The binder covers a surface of FAD:protein FMN transferase where helices meet loops, with aromatic and aliphatic side chains lying among acidic ones. It is a minibinder of 79 residues that reaches this surface with four strands and several loops.

Target sequence: MGTAISLDLADDRPAAELAGLADEVFAWLRDVDARFSTYRADSEVCRFDRGELPLAGASADLRAVLERCADLWAATDGWFDAYATGGLDPSGYVKGWATQVASDRLLAAGVANHCLNAGGDVRVRGLSSTGRPWRVGIRHPWDATSTCLVLTGTDLAVATSGVYERGHHVRDPRRGAPARGLRSVTVVGADLGVADAYATAAVAMGGAGIGWLDRLAGHRHAVVTDDGRCLHSRDLPLAE

Starting binder: MSEIEKKILKIISKAVSENEDKNLPYIYEDGEDSKLQILMMKAGEDYIIAYVKDFKSKILYLVRYEDGKIKILERRHLR

Co-folded model of the target and the binder:
Amino acid sequence: MGTAISLDLADDRPAAELAGLADEVFAWLRDVDARFSTYRADSEVCRFDRGELPLAGASADLRAVLERCADLWAATDGWFDAYATGGLDPSGYVKGWATQVASDRLLAAGVANHCLNAGGDVRVRGLSSTGRPWRVGIRHPWDATSTCLVLTGTDLAVATSGVYERGHHVRDPRRGAPARGLRSVTVVGADLGVADAYATAAVAMGGAGIGWLDRLAGHRHAVVTDDGRCLHSRDLPLAE
Amino acid sequence: MSEIEKKILKIISKAVSENEDKNLPYIYEDGEDSKLQILMMKAGEDYIIAYVKDFKSKILYLVRYEDGKIKILERRHLR
Repeated sequence: MGTAISLDLADDRPAAELAGLADEVFAWLRDVDARFSTYRADSEVCRFDRGELPLAGASADLRAVLERCADLWAATDGWFDAYATGGLDPSGYVKGWATQVASDRLLAAGVANHCLNAGGDVRVRGLSSTGRPWRVGIRHPWDATSTCLVLTGTDLAVATSGVYERGHHVRDPRRGAPARGLRSVTVVGADLGVADAYATAAVAMGGAGIGWLDRLAGHRHAVVTDDGRCLHSRDLPLAE
Repeated sequence: MSEIEKKILKIISKAVSENEDKNLPYIYEDGEDSKLQILMMKAGEDYIIAYVKDFKSKILYLVRYEDGKIKILERRHLR
């Protein structure tokens, strides 16, 4: 949250209609930021973490996010840990989740062709305005002006976690210390929130994360190690 | 057994008993004690691992529950 957002709505529809749908997406993302920010003391997340908001009084979205974080904690053997920073911080899931919800709402409104990028978490559906599949660049972790890889597709959820994200070092929850070994992890799957959490978990694991990603059914990945090696799954949808 | 261990055992035992088909809730709050919450649970073959937060002390407990008994594996002081 507090990230750059871009939206490309490629359907051939009236400009005023597309602008209204874009406004709804931005309003949704602002609402998520207001409720889930760990930097806003009055956010629902912060109020819940302080014990000022009982679970029964929490919004449906907060309850669903908490349950999903618990699922992901279990699925990753604790490597995705919403409490790794010493307080409730679901941000490794929330950005991808909110972006996925926005994309699903665009689909439901008949916008079949879109690209939504929230701070490097990307959801694409359909075709670009040129009639071609979308191209999604994975940024170089040491040079934001260059691209490690370019993916292509008509239905991609692409989540990238770096070891430093928005001023925060991803933590190894088992050592209680900053994670090391992997500079960035990109996960491609069906659900952007899940992919986002899995990317975070792999960064937290460090070098062991590479083997874990290889075993992760239904997902593809790209990894940049601390020493600059770029590795990826064989079936990653690379642009040619 | 310490007072906190007794409370943790009680809340986990209650969560387990209320979910007889072993579809354990990932988050559980005892309506009678809002200062203690199960935040996450994972069921293994014959055991449960859970994070339990005590909002009064601000301690997060990693707990193993097995055969009606608990063992605190880890304490994390929050904030």

Every structure and binding outcome here comes from computation, not from experiment.

## Trial 1: Positions 26 and 49

Y26A+I49M is predicted to improve binding over the starting design. The binder's loop residue Y26 lies against the target's A70 and D71, whereas the smaller alanine sits against E67. On strand 2, methionine keeps isoleucine's contact with target W73. Either replacement could supply the gain, and both are carried forward.

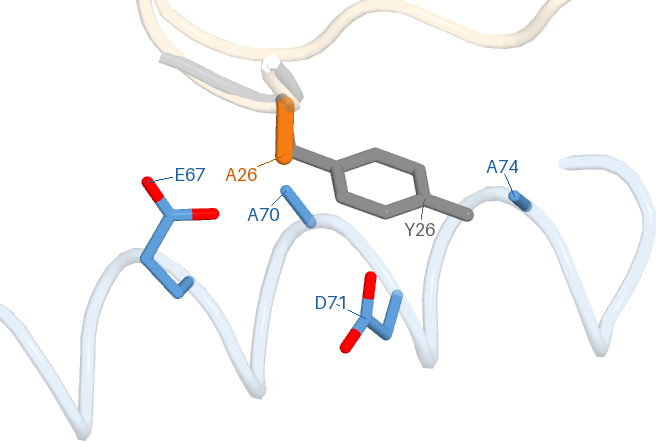
Y26A near target E67, A70, D71 and A74, with the old side chain gray, the new one orange and target residues blue. Only one of the repeated predictions is pictured each time, with dashes for its possible hydrogen bonds; only those that persist from model to model count as bonds in the text.

## Trial 2: Positions 44 and 78

With G44Y+L78M, predicted affinity rises sharply over the best design so far. Binder G44 has no stable contact, and tyrosine only grazes target A74. Binder L78 rests on target G86, while methionine also reaches Y83 and G87. Wider coverage of this target loop may help, though the two effects are not separated. Both replacements stay.

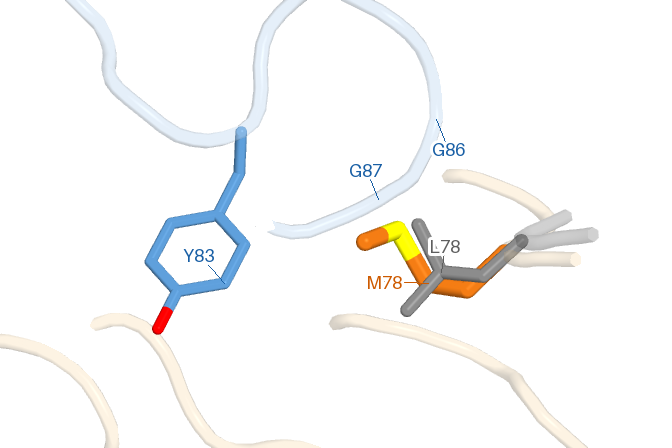
L78M beside target Y83, G86 and G87.

## Trial 3: Positions 24 and 25

L24P+P25L is computed to be strongly unfavorable and is dropped. Beforehand, binder L24 has no lasting contact and P25 only brushes target E67. Afterwards, the binder cannot be placed with confidence, so contacts cannot explain the result. Proline restricts the backbone, and moving it may distort this loop.

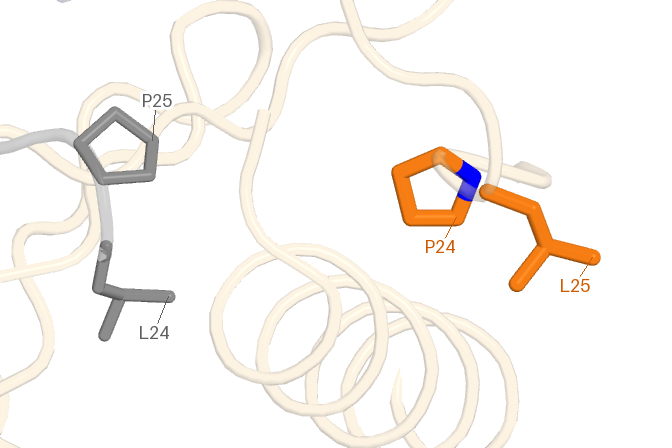
L24P+P25L, with the old binder laid onto the new pose.

## Trial 4: Positions 37 and 51

Q37W+Y51I is predicted to impair binding and is not kept. On strand 1, tryptophan presses against target F48, P54 and L55, a patch that glutamine hardly reaches. On strand 2, isoleucine retains target W73 but loses tyrosine's contacts with Y83 and D81, including the hydrogen bond to D81. Binder A26 and E29 also lose hydrogen bonds, and these losses may outweigh the added packing.

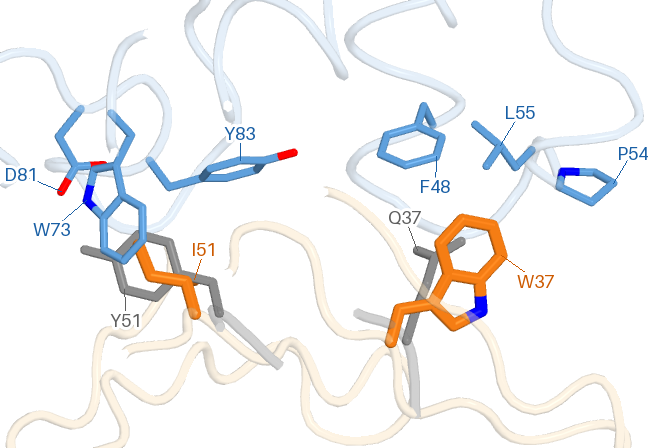
Q37W+Y51I with target F48, P54, L55, W73, D81 and Y83.

## Trial 5: Positions 28 and 39

The Y28H+L39Y variant is expected to be a much weaker binder and is set aside. Histidine gives up a faint contact with target L55, while tyrosine on strand 1 meets target Y83 just as leucine does. Binder E29 loses its packing against target P54, and binder R79 its hydrogen bond to target T85. The larger ring at 39 may fit poorly, but it is not tested alone.

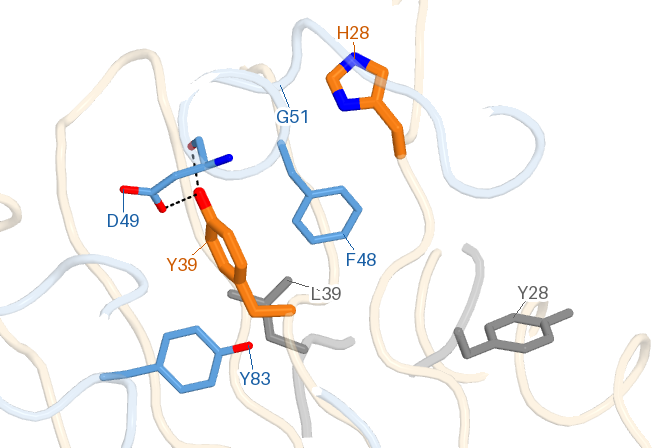
Y28H+L39Y with target F48, D49, G51 and Y83.

## Trial 6: Position 39

L39V is computed to be favorable and joins the best design so far. Valine still touches target Y83. Binder I27, Y44 and L60 gain packing against target F48, A74 and G86 respectively, although M78 loses its hold on the target loop. A compact, beta-branched side chain suits a strand and may let its neighbors settle closer.

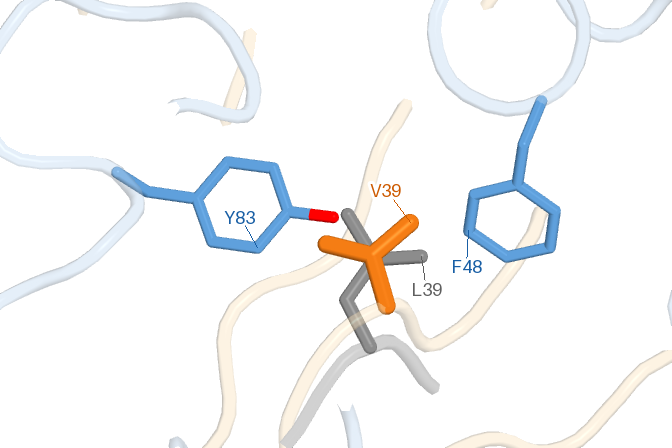
L39V beside target F48 and Y83.

## Trial 7: Positions 25 and 76

With P25Q+R76V, predicted affinity falls steeply, and the pair is rejected. Binder position 25 makes only glancing contact either way. On strand 4, R76 hydrogen-bonds to the backbone of target Y83 and P173 and lies along A84 and G86, whereas valine merely skims G86. The binder also shifts, parting its A26 from target E67. Losing arginine's reach and hydrogen bonds is a plausible cause, though removing the proline may matter too.

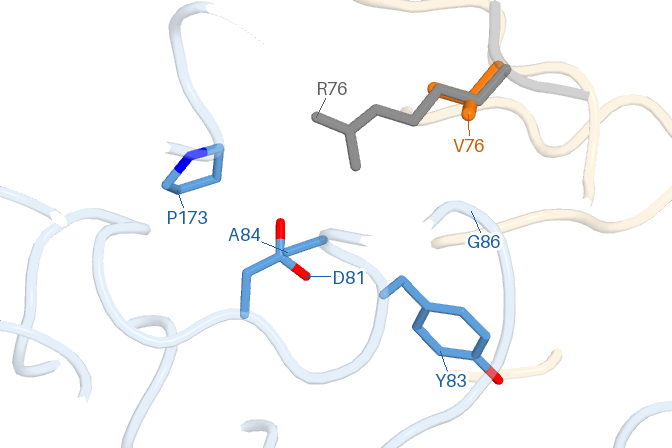
R76V with target D81, Y83, A84, G86 and P173.

## Trial 8: Position 53

K53Y is predicted to impair binding severely, so lysine stays. From strand 2, K53 forms a salt bridge with target D49 and a hydrogen bond to its backbone. Uncharged tyrosine makes neither. Binder M78 regains its loop contacts while K42, L60 and R76 lose some packing. Since this replacement is made alone, it points to the value of a positive charge beside target D49.

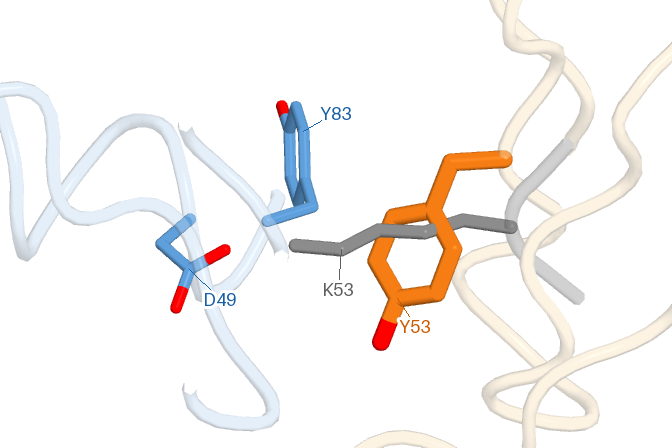
K53Y beside target D49 and Y83.

## Trial 9: Positions 55 and 74

For F55I+E74V, predicted affinity is lower, and neither is retained. The binder's F55 ring lies over target R50 and G51, while isoleucine scarcely reaches G51. Binder position 74 loses a marginal contact with target P173, and R76 comes away from target A84. A flat ring may cover the surface around the glycine better than a branched chain does.

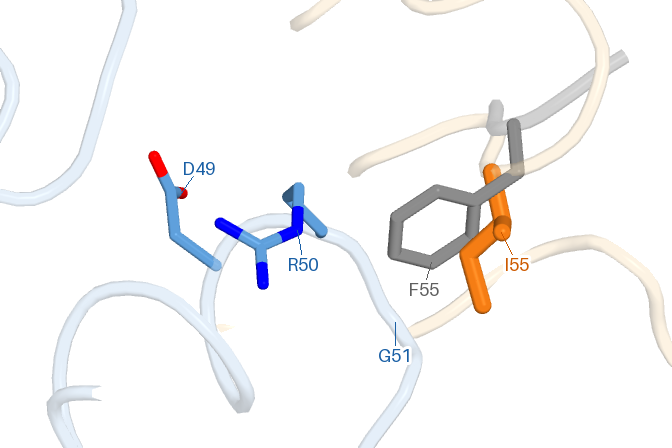
F55I near target D49, R50 and G51.

## Trial 10: Position 50

A50G leaves predicted affinity about the same and is not adopted. Both residues on strand 2 only brush target W73, suggesting that the methyl group adds little. Binder I27 loses contact with target F48 at no evident cost.

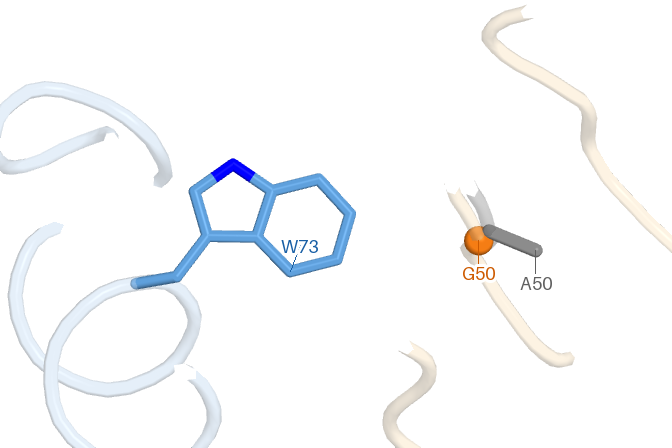
A50G beside target W73.

## Trial 11: Positions 40 and 58

M40F+K58N is computed to be unfavorable and is discarded. On strand 1, M40 nestles among target A70, W73 and Y83, and phenylalanine adds C69 and A82. Binder position 58 has no stable contact in either form. Binder L60 and R76 lose packing on the target loop while M78 and R79 gain some. The rigid ring may alter how the strands sit, despite touching more of the target.

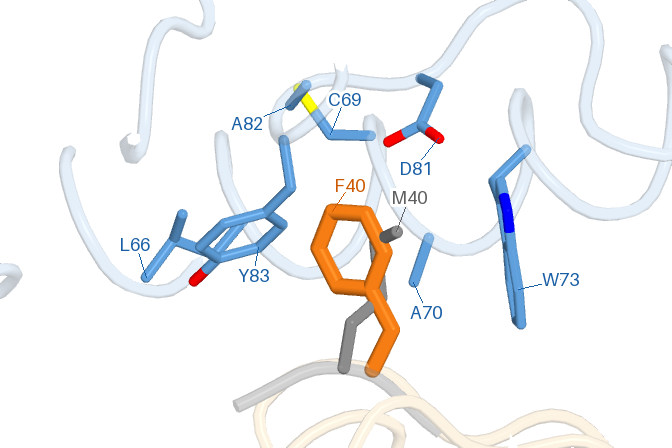
M40F among target C69, A70, W73, A82 and Y83.

## Trial 12: Positions 29 and 40

E29F+M40L is computed to be roughly neutral, so the best design so far stands. Phenylalanine adds contact with target F48 but gives up glutamate's hydrogen bond to the L55 backbone. Leucine keeps methionine's partners and adds target C69, while binder R76 loses packing. Gains and losses may cancel.

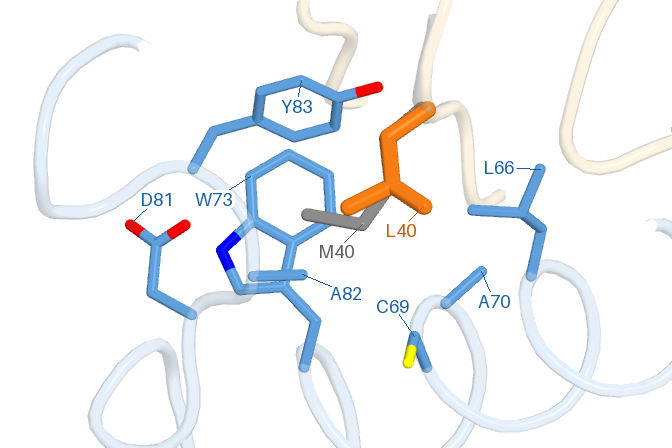
M40L among target C69, A70, W73 and Y83.

## Trial 13: Positions 27 and 51

I27Y+Y51A is expected to give a weaker binder and is not carried forward. Tyrosine at 27 keeps target L55 and L66 but trades F48 for R63 and E67. Alanine at 51 loses target W73, Y83 and the hydrogen bond to D81. As in trial 4, removing Y51 accompanies a decline, which suggests that it matters, although neither trial isolates it.

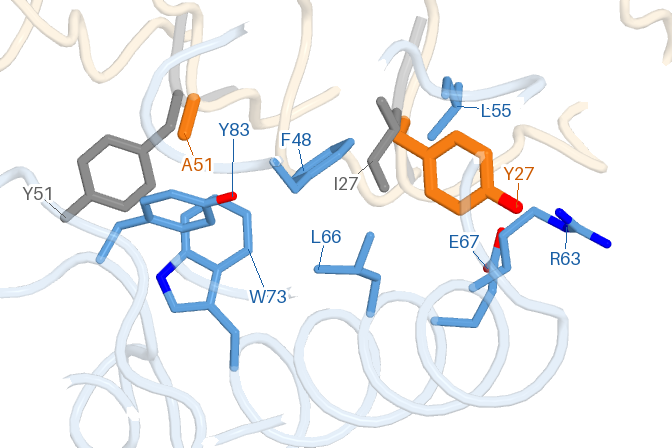
I27Y+Y51A with target F48, L55, R63, L66, E67, W73 and Y83.

## Trial 14: Position 40

With M40V, predicted affinity is essentially unchanged, and methionine remains. Valine reaches the same target residues, A70, W73 and Y83, so a shorter aliphatic side chain appears sufficient in this hydrophobic spot.

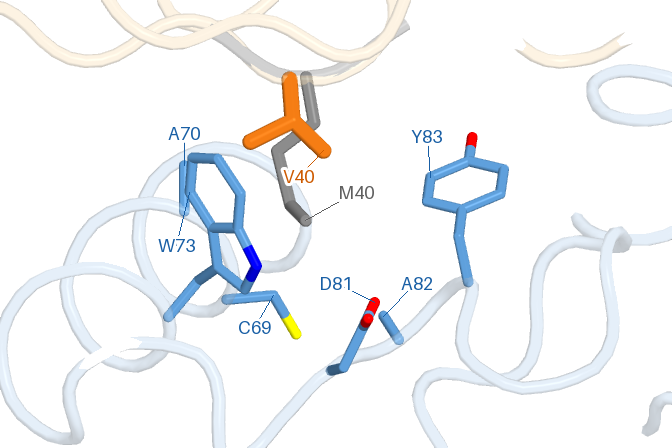
M40V among target A70, W73 and Y83.

## Trial 15: Position 77

H77L makes little difference to predicted binding and is left out. Either side chain on strand 4 only grazes target G86, probably too lightly for its chemistry to count.

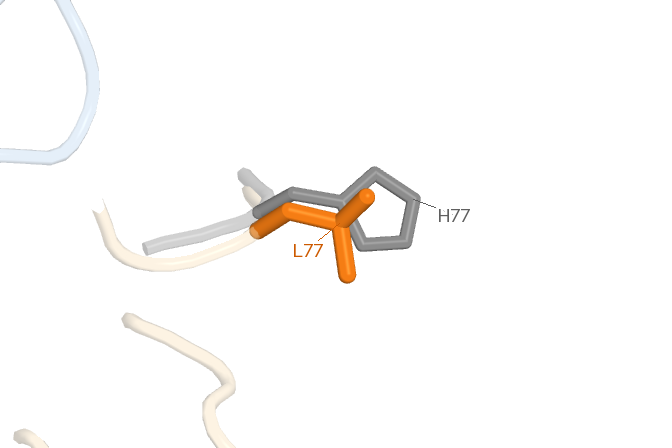
H77L on the binder.

## Trial 16: Positions 26 and 40

For A26K+M40A, predicted affinity is far lower, and both are dropped. Lysine loses the packing and backbone hydrogen bond that binder A26 makes with target E67. Alanine at 40 no longer reaches target W73 or Y83, and the binder shifts. Alanine may be too small for a space that valine fills adequately, but the lysine could also be responsible.

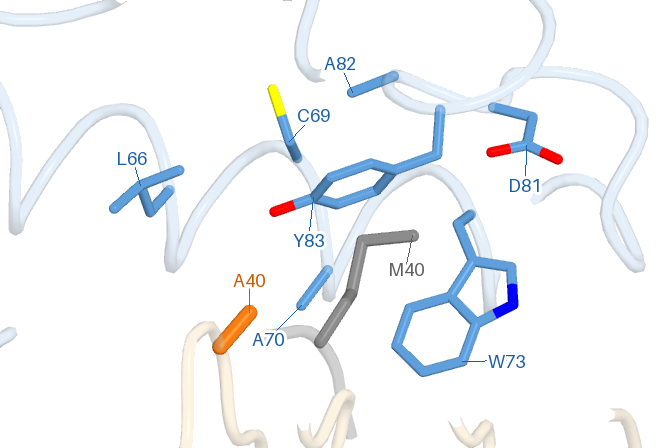
M40A with target L66, A70, W73 and Y83.

## Trial 17: Positions 42 and 74

K42Q+E74D is predicted to bind about as well as the best design so far and is not taken up. On strand 1, glutamine preserves lysine's packing on target A70 and A74. It exchanges the salt bridge with D71 for hydrogen bonds to D71 and the A70 backbone, which may compensate. Binder position 74 loses only its faint touch on target P173.

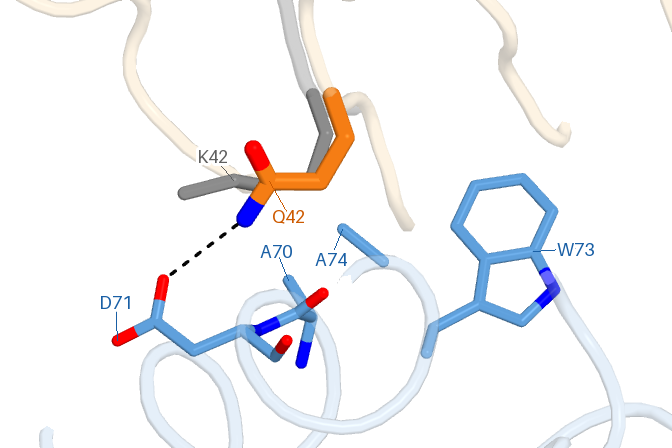
K42Q beside target A70, D71, W73 and A74.

## Trial 18: Position 55

With F55H, predicted affinity holds about level, and phenylalanine is retained. Histidine still lies on target G51, though no longer on R50. Alongside trial 9, this fits the idea that a flat ring over the glycine is the useful feature.

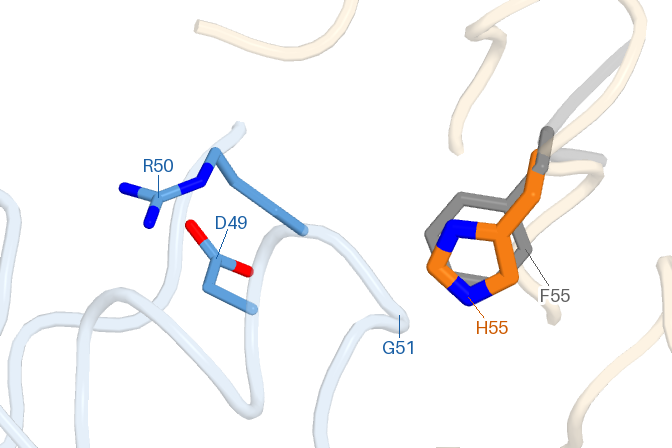
F55H near target D49, R50 and G51.

## The resulting design

The best design overall comes from trial 6 and carries Y26A+L39V+G44Y+I49M+L78M. Its predicted affinity is far higher than that of the start, and its interface is modelled with confidence.

Final binder: MSEIEKKILKIISKAVSENEDKNLPAIYEDGEDSKLQIVMMKAYEDYIMAYVKDFKSKILYLVRYEDGKIKILERRHMR

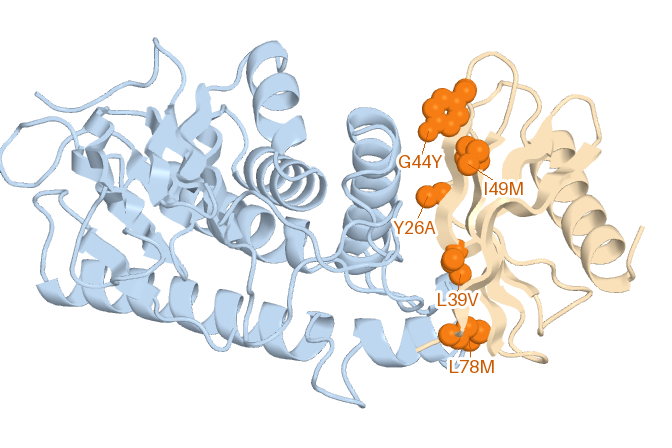
The final complex, with the target pale blue, the binder pale orange and side chains that differ from the start as orange spheres.

The predictions favor a hydrophobic center over target W73 and Y83, supplied by binder V39, M40, M49, Y51, L60 and L62. Compact valine does best of those tried at 39, a medium aliphatic side chain suits 40, and tyrosine at 51 offers both a ring and a hydrogen bond to target D81. In the binder's loops, they favor small A26 against target E67, hydrophobic I27 against F48, L55 and L66, and a flat ring at 55 over target G51.

Around this center, the clearest predicted preference is for binder K53 beside target D49. Binder R76, bonded to the target backbone, also appears worth keeping, while position 42 accepts lysine or glutamine. The predictions argue against tyrosine at 53 and, less certainly because the replacements come in pairs, against aromatic bulk at 39 or 40, alanine at 40, shortening 51 or 76, and moving or removing the proline at 25.